Substitutions in an antibody Fv modeled against IscU

A binder at this site must cover two kinds of surface: exposed strands, rich in charged side chains and backbone hydrogen-bonding groups, and a neighboring helical patch that is partly hydrophobic. The target is IscU, an iron-sulfur cluster scaffold protein, from the Terrabacteria group. All structures and binding effects described here are computed, and none has been tested by experiment.

Target sequence: MSSNHPLDQLYRQVIMDHYKNPRNRGVLEGTNVDVNMNNPTCGDRIHLTMKVEDGKVADVKFEGEGCSISMSSASMMTQAIKGKTVEEALRSPTFFPT

Starting Fv: VH: EVQLEQSGAELMKPGASVKISCKATGYTFTGRQMEWIKQRPGHSLEWIGEIFPALNAPYYNEKVKGKVTFTADASSNTAYMQLSSLTSEDSAVYYCARQERWYLYWGQGTTLTVSS VL: DIELTQSPATLSVTPGDSVSLSCRASQSVSRYLHWYQQKSHESPRLLIKYASELASGIPSRFSGSGSGTDFTLSINSVETEDFGVYFCQQDGRQPLTFGGGTKLDIK

Backbone model:
């Protein structure tokens, strides 16, 4: 590869891990947040369901089909938003263009 | 029971602006996105864009950039679409539709006629 | 944008006939292709979701098949209430796109 900087290889490893072993894949039933979001890089849509308790994300699942970046980003985003407010979760830069 | 109730038909002159409303009942308004769709005879249905009511955050189809503005009022469970600088090409039936996972449930539509 | 091409544009049939309507996507949409019926002066009504799943309250004479790029809506033994426009919709990629529709008319 023309760029073998250690951070570039780490990012590729993390992306591949989340693509091959997605966290929080599935659909939550009976949720009060149920939205489709797009990956601004690939344009792929993913479906996001969140269980909200006291204004905070208690559990989250994602579903969809798309490129490895879309699926990896969804996997990573769902881990990052647990415990955040719904507004913080939905403003994640992974799936909302500014 | 989910219902999307849109404002009534509009007759407008070229150059004017119009605001169409969509009142939602039967679900958590801020928990789902709202889509807007244009239906003009002789043309395919056109997705105008969507709004995330929890953030009052719109996302527009590139083809309608500068024509439309979406807003949402969580206190009244109502989404709005404003069209500006109206032309005869804006004459259409406009639908709001609630995203249900990957498919849509539609409002009754609002007919807009732009005529001199 | 993913283009959805429907054929035929118009189909004239007698009640009791069986028909098939085509929707083709310019790129794969997996199973995220849905079918709607729209009668004159009405909003669209969901018939088939995820290419092949019958929506609640839809008669079993309707069926859907396909995946990826080629999709079919079938109506076995058309009834007079079935006349109207049928269109497909995808949400696998933004922007959401729709087929041009097939008008089902009485012969």
């Amino acid at each position: 590869m023309s760029s073998n900087h250690p951070l570039d290889q780490l990012y590729r490893q993390v992306i591949m891990d989340h693509y091959k072993n997605p966290r929080n894949r599935g659909v939550l039933e009976g949720t009060n947040v149920d939205v489709n979001m797009n990956n601004p890089t690939c344009g792929d849509r993913i479906h996001l369901t969140m269980k909200v308790e006291d204004g905070k994300v208690a559990d989250v699942k994602f579903e969809g089909e798309g490129c490895s970046i879309s699926m990896s980003s969804a996997s990573m985003m769902t881990q990052a938003i647990k415990g955040k407010t719904v507004e913080e979760a939905l403003r994640s830069p992974t799936f909302f263009p500014t | 029971e989910v219902q999307l109730e849109q404002s009534g038909a509009e007759l407008m002159k070229p150059g004017a602006s119009v605001k169409i409303s969509c009142k939602a009942t039967g679900y958590t308004f801020t928990g789902r996105q709202m889509e807007w769709i244009k239906q003009r005879p002789g043309h395919s249905l056109e997705w105008i864009g969507e709004i995330f009511p929890a953030l009052n955050a719109p996302y527009y189809n590139e083809k309608v950039k500068g024509k439309v503005t979406f807003t949402a009022d969580a206190s009244s469970n109502t989404a709005y679409m404003q069209l500006s600088s109206l032309t005869s090409e804006d004459s259409a039936v406009y639908y709001c539709a609630r995203q249900e996972r990957w498919y849509l449930y539609w409002g009754q539509g609002t007919t807009l006629t732009v005529s001199s | 944008d993913i283009e959805l091409t429907q054929s035929p544009a118009t189909l004239s049939v007698t009640p009791g006939d069986s028909v098939s309507l085509s929707c083709r996507a310019s790129q794969s949409v997996s199973r995220y292709l849905h079918w709607y019926q729209q009668k004159s002066h009405e909003s669209p009504r969901l018939l088939i979701k995820y290419a092949s799943e019958l929506a609640s309250g839809i008669p079993s004479r309707f069926s859907g098949s396909g995946s990826g790029t080629d999709f079919t809506l079938s109506i076995n033994s058309v009834e007079t209430e079935d006349f109207g426009v049928y269109f497909c919709q995808q949400d696998g990629r933004q922007p959401l796109t729709f087929g041009g529709g097939t008008k089902l008319d009485i012969k």

Heavy- and light-chain positions carry the prefixes H: and L: and are numbered sequentially along each chain; unprefixed residues belong to the target. Each round modifies the incumbent, the best design so far, and is compared with it.

Round 1 substitutes F to I at position H:52 and Y to G at position L:32, and is predicted to weaken binding. The original aromatic rings lie against V35 and F96 (H:F52, in CDR-H2) and E65 (L:Y32, in CDR-L1). The variant cannot be placed reliably, but shrinking both rings plausibly removes useful contact surface.

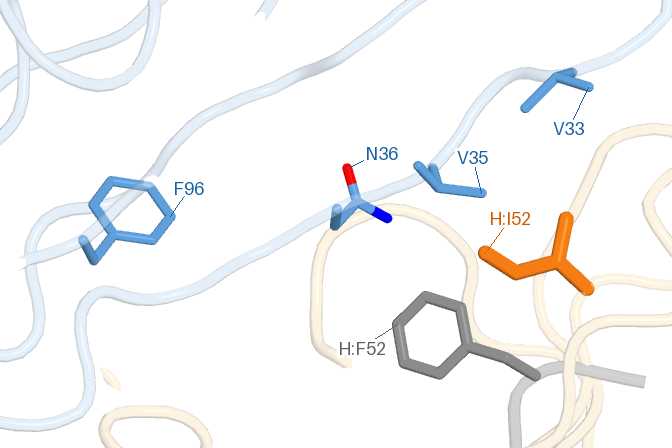
F to I at H:52 near V33, V35, N36 and F96, with the old side chain gray, the new one orange and target residues blue. These views use one predicted model apiece and draw its polar contacts as dashes; the text counts only contacts that most of the models share.

Round 2 combines G to R at position H:31, R to K at H:101, D to N at L:91 and L to Q at L:96. The variant is much less likely to bind, by the model. In the incumbent, H:G31 hydrogen-bonds to the D34 backbone, H:R101 pairs with E29, L:D91 pairs with R45, and L:L96 grazes R45. No dependable binding geometry emerges to show which change matters.

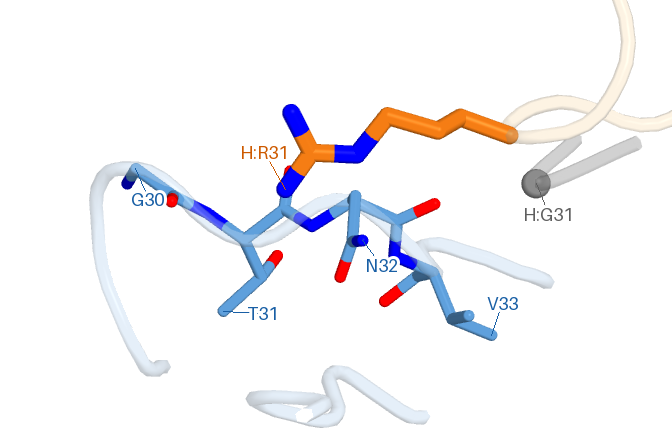
G to R at H:31, overlaid on the earlier design's pose, near T31, N32 and V33.

In round 3, G to N at position H:31 and Q to T at H:99 leave predicted binding essentially unchanged. The asparagine keeps the backbone bond to D34, contacts V33 and hydrogen-bonds to the N32 backbone. The shorter threonine largely withdraws from N36, and H:F52 leaves F96, so gains and losses may cancel. The starting design remains the incumbent.

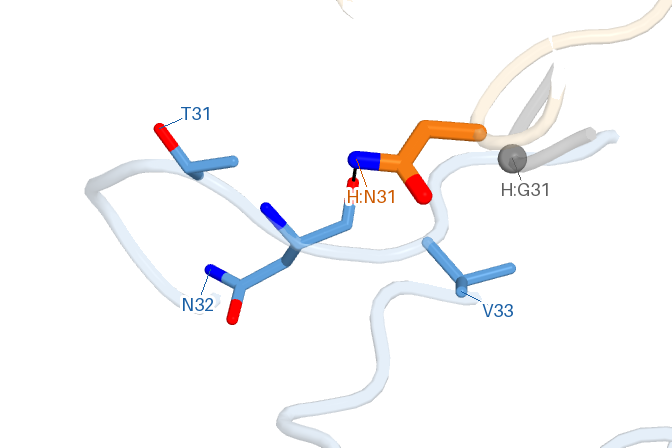
G to N at H:31 beside T31, N32 and V33.

Round 4, with L to V at position H:55 and R to G at H:101, is predicted to bind more tightly. Valine gives up F96 but stays against the helical residues E87, L90 and R91, and its backbone now hydrogen-bonds to R91. In CDR-H3, glycine sacrifices the E29 salt bridge and H47 contact while keeping the backbone bond to N36. Smaller side chains may let these loops settle closer, although their contributions cannot be separated. Both substitutions are carried forward.

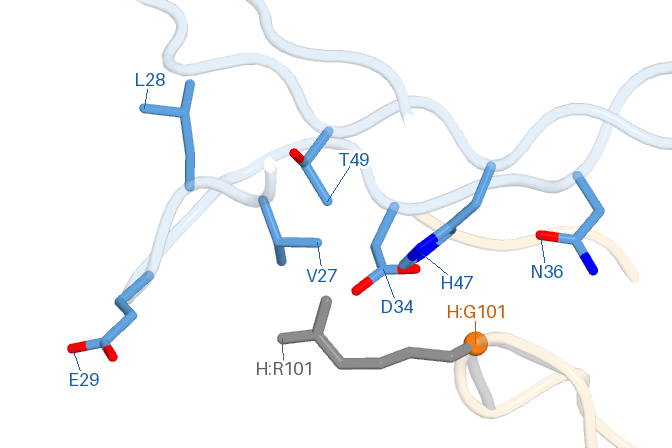
R to G at H:101 near E29, D34, N36 and H47.

Round 5 introduces G to D at position H:31, Y to F at H:59, Q to R at H:99 and R to Y at L:93, which together are predicted to destabilize the complex severely. The variant's placement is uncertain. Beforehand, H:Y59 rests on P97 and L:R93 bonds to D44 and the C42 backbone. Losing that salt bridge could be costly, as could bringing an acid near D34 at H:31 and a base near R45 at H:99.

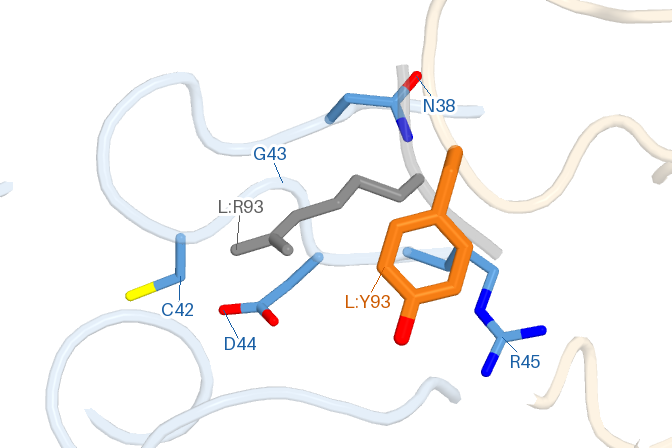
R to Y at L:93 near C42, G43, D44 and R45.

Round 6 makes Q to R at position H:99, G to D at H:101, R to G at L:31 and R to L at L:93. Binding is predicted to be far weaker. The light-chain substitutions remove arginines that pair with E63 and D44, respectively, while H:99 again brings positive charge toward R45. A poorer charge match is a reasonable inference, though the model offers no trustworthy arrangement to check it against.

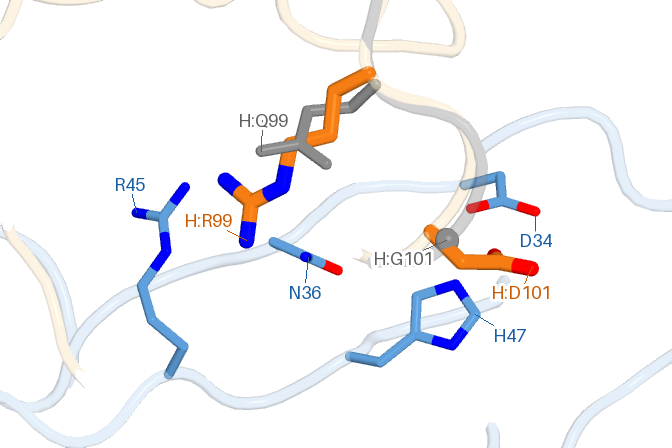
G to D at H:101 and Q to R at H:99, overlaid on the earlier design's pose, near D34, N36, R45 and H47.

Round 7 pairs A to L at position H:54 with D to N at L:91, with no clear change in predicted binding. Leucine reaches V86 and L90, where alanine only brushes L90. Asparagine trades the R45 salt bridge and N36 hydrogen bond for a neutral hydrogen bond to R45, which also engages L:Q94 and L:L96. L:Y32 gains G64, but H:G101 loses its bond to N36. The exchange appears even, and the round 4 design stays.

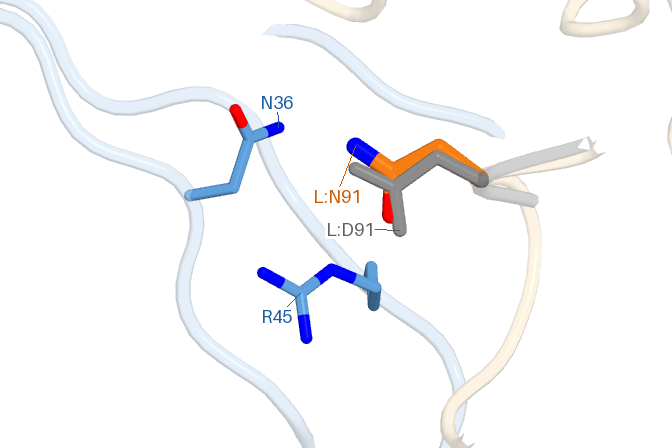
D to N at L:91 beside N36 and R45.

Round 8 brings G to Y at position H:31, V to L at H:55, G to R at H:101 and W to F at H:102, and is predicted to bind more weakly. Tyrosine adds contact with N32 and V33, and arginine reaches H47 and E63. However, leucine loses the bond to R91, and phenylalanine, lacking the indole NH, loses tryptophan's hydrogen bond to E63 along with its G64 contact. Undoing round 4 may account for part of the decline.

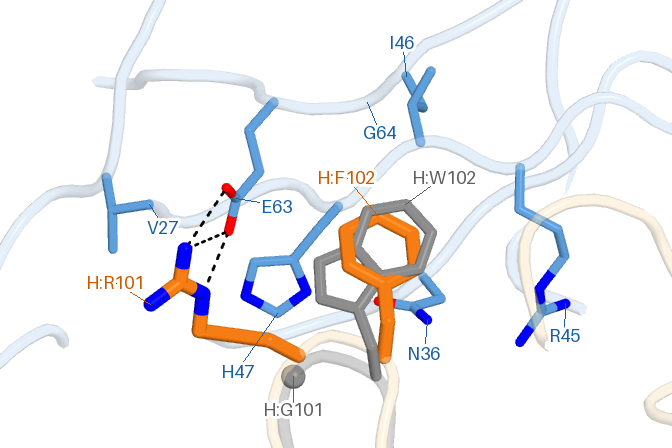
W to F at H:102 and G to R at H:101 near N36, R45, I46, H47 and E63.

In round 9, A to L at position H:54 and G to N at L:92 are predicted to weaken binding. Leucine contacts V86, and asparagine retains glycine's backbone pairing with R45, so the contacts do not explain the loss. Since the same leucine is tolerated in round 7, suspicion falls on L:92, where glycine may allow a favorable CDR-L3 conformation.

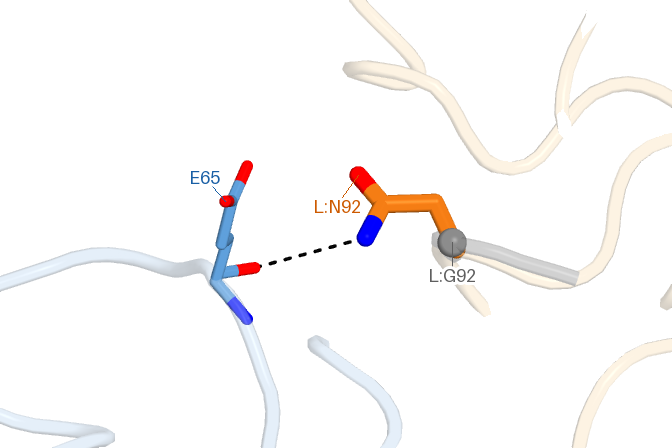
G to N at L:92 near E65.

Round 10 combines A to L at position H:54, W to R at H:102, S to G at L:30 and D to N at L:91. It is predicted to stabilize the complex. Tryptophan's broad contact with R45 through H47, E63 and G64 gives way to an arginine that forms a salt bridge with E63 and hydrogen-bonds to the R45 and E63 backbones. H:L54 meets V86, L:N91 bonds to R45, and L:30 still only skims E65. H:F52 gains V33 and L90, and H:G101 gains a backbone bond to D34, while the H:R32 salt bridge to D34 and the L:Q94 bond to N38 lapse.

Comparison with round 7 points to H:R102 or L:G30, at least in this combination. Arginine is the likelier contributor, since its charge and hydrogen-bond donors suit these strands. All four substitutions enter the incumbent.

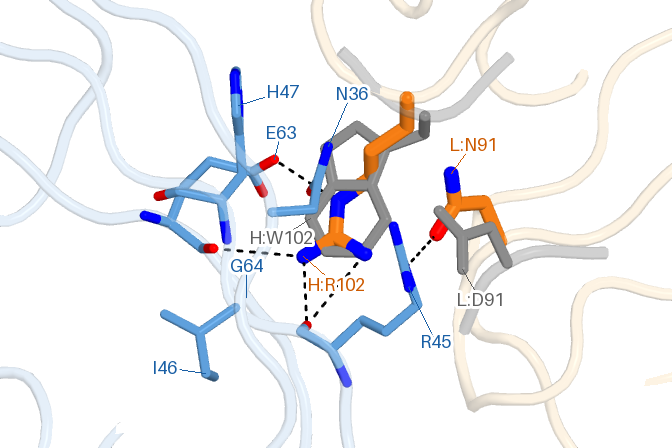
W to R at H:102 and D to N at L:91 near N36, R45, H47 and E63.

Round 11 applies L to A at position H:54, R to W at H:102, G to S at L:30 and G to H at L:92, and is less likely to bind, by the model. Serine and histidine both engage E65, and the bonds that lapsed from H:R32 and L:Q94 return. Against this, the arginine's polar network disappears, alanine scarcely reaches V86, H:F52 leaves V33 and L90, and H:G101 releases N36. The result is consistent with a preference for arginine at H:102, without isolating it.

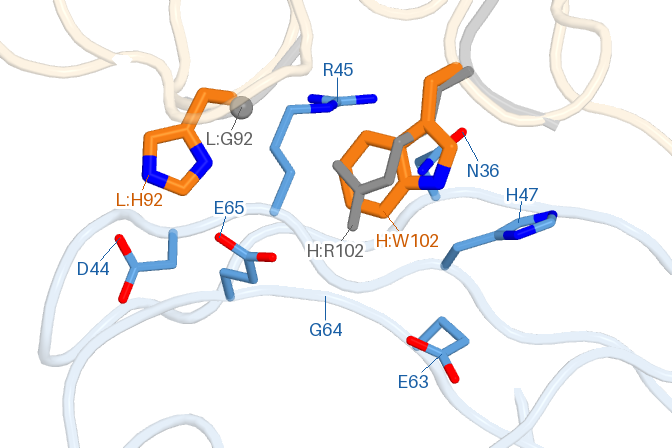
R to W at H:102 and G to H at L:92 near R45, H47, E63 and E65.

Round 12, Q to F at position H:33 with P to I at H:58, is predicted to weaken binding sharply. The glutamine lies against V35 and N36 and hydrogen-bonds to the N36 backbone, which a phenyl ring cannot do. The proline makes no persistent target contact but may shape CDR-H2. With no credible pose for the variant, either explanation remains possible.

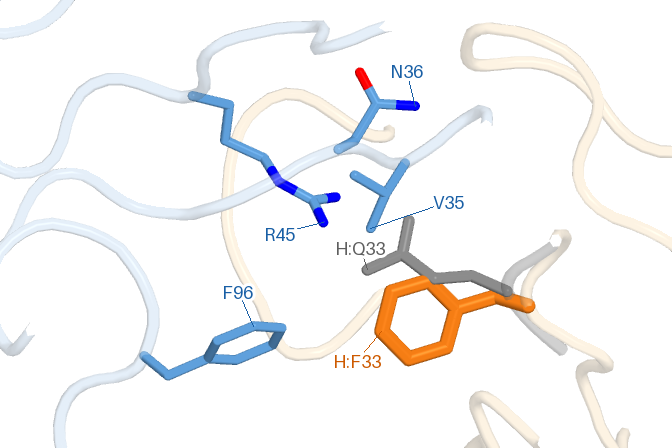
Q to F at H:33 near V35, N36, R45 and F96.

Round 13 substitutes F to L at position H:52, G to Y at H:101, R to I at H:102 and G to P at L:92. The variant is far less likely to bind, by the model, and its orientation is unresolved. Isoleucine cannot pair with E63, and proline lacks the backbone NH that L:G92 can offer toward R45. Leucine may cover V33, V35 and L90 less well, and tyrosine may crowd the approach to D34 and N36.

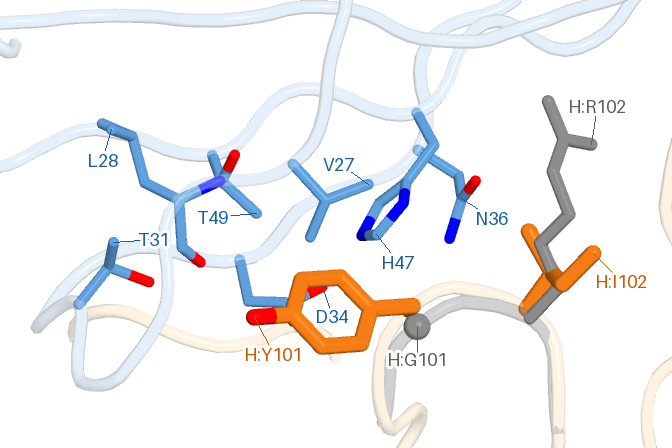
G to Y at H:101 and R to I at H:102, overlaid on the earlier design's pose, near D34, N36 and H47.

In round 14, R to S at position H:32, E to T at H:50, G to R at H:101 and Q to E at L:94 are predicted to destabilize the complex greatly. Serine nearly loses D34, and threonine abandons the R45 salt bridge. Glutamate at L:94 pairs with R45 instead but loses the backbone bond to G43, while H:F52 shifts from V33 and L90 to F96. H:R101 regains E29 and H47, apparently without offsetting these losses.

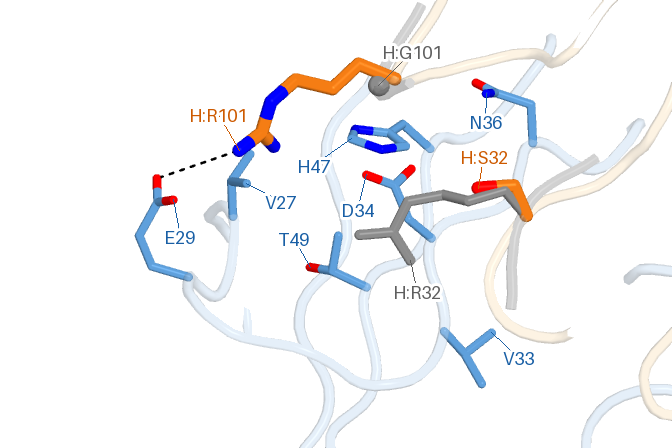
G to R at H:101 and R to S at H:32 near E29, V33, D34 and H47.

Round 15 makes Y to D at position L:32 and R to L at L:93, and is predicted to bind more weakly. Tyrosine lies along E63, G64 and E65, hydrogen-bonding to both glutamates; aspartate, short and of like charge, holds none of them. Leucine touches G43 but forfeits the D44 salt bridge. H:R102 also loses E63, and new bonds to N36 from it and H:Q99 seem insufficient compensation.

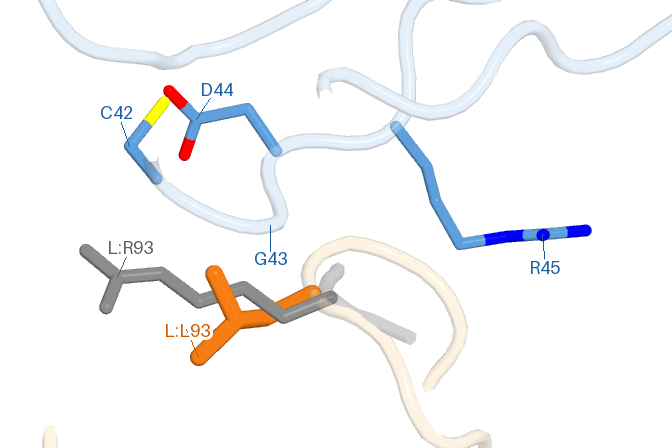
R to L at L:93 near G43, D44 and R45.

Round 16 combines F to T at position H:52, Q to N at H:99, G to K at H:101 and N to R at L:91, and binding is predicted to be much weaker. Threonine keeps only a glancing contact with V35, and asparagine at H:99 loses touch with the target. Lysine reaches E29, but the backbone bonds to D34 and N36 vanish, as do those from H:R102 to the target backbone. Arginine at L:91 replaces a hydrogen bond to R45 with probable charge repulsion.

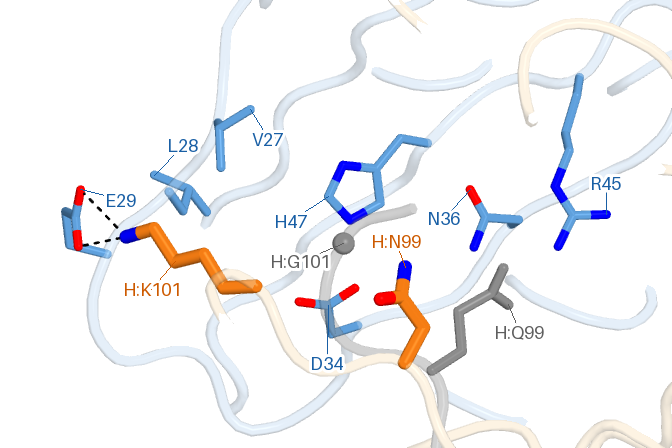
G to K at H:101 and Q to N at H:99 near E29, D34, N36 and R45.

The best design overall is that of round 10, carrying H:L54, H:V55, H:G101, H:R102, L:G30 and L:N91. It is predicted to bind much more tightly than the starting Fv, although confidence in its interface is moderate and H:E100 sits close to the like-charged D34.

Final Fv: VH: EVQLEQSGAELMKPGASVKISCKATGYTFTGRQMEWIKQRPGHSLEWIGEIFPLVNAPYYNEKVKGKVTFTADASSNTAYMQLSSLTSEDSAVYYCARQEGRYLYWGQGTTLTVSS VL: DIELTQSPATLSVTPGDSVSLSCRASQSVGRYLHWYQQKSHESPRLLIKYASELASGIPSRFSGSGSGTDFTLSINSVETEDFGVYFCQQNGRQPLTFGGGTKLDIK

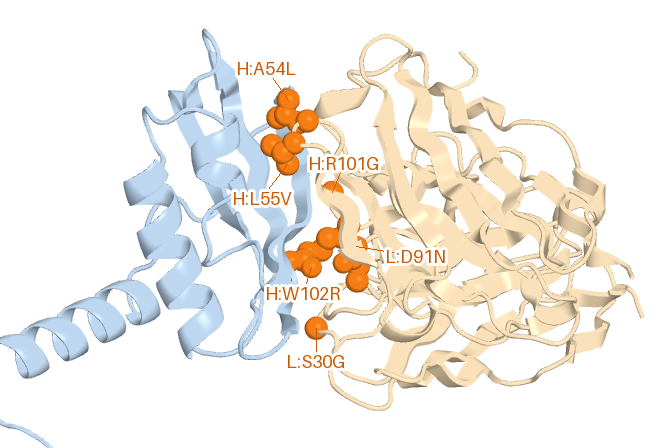
The whole final complex, with the target pale blue, the binder pale orange and side chains that differ from the start as orange spheres.

The predictions favor a binder that hydrogen-bonds to the target's exposed backbone and matches its charges locally. H:G31, H:Q33 and H:G101 engage D34 and N36, while L:G92 and L:Q94 pair with R45 and G43. Acidic E63 and D44 are best met by arginines at H:102 and L:93, with tyrosine at L:32 spanning E63 to E65. R45 suits an acid at H:50 and asparagine or aspartate at L:91. The hydrophobic patch favors phenylalanine at H:52 and valine at H:55, and accepts leucine at H:54.

The predictions disfavor positive charge facing R45, smaller replacements for the rings at H:52 and L:32, and replacement of the glycines at H:101 and L:92, even when a new salt bridge to E29 results at H:101. Because every round changes several residues at once, these preferences are inferences from combinations.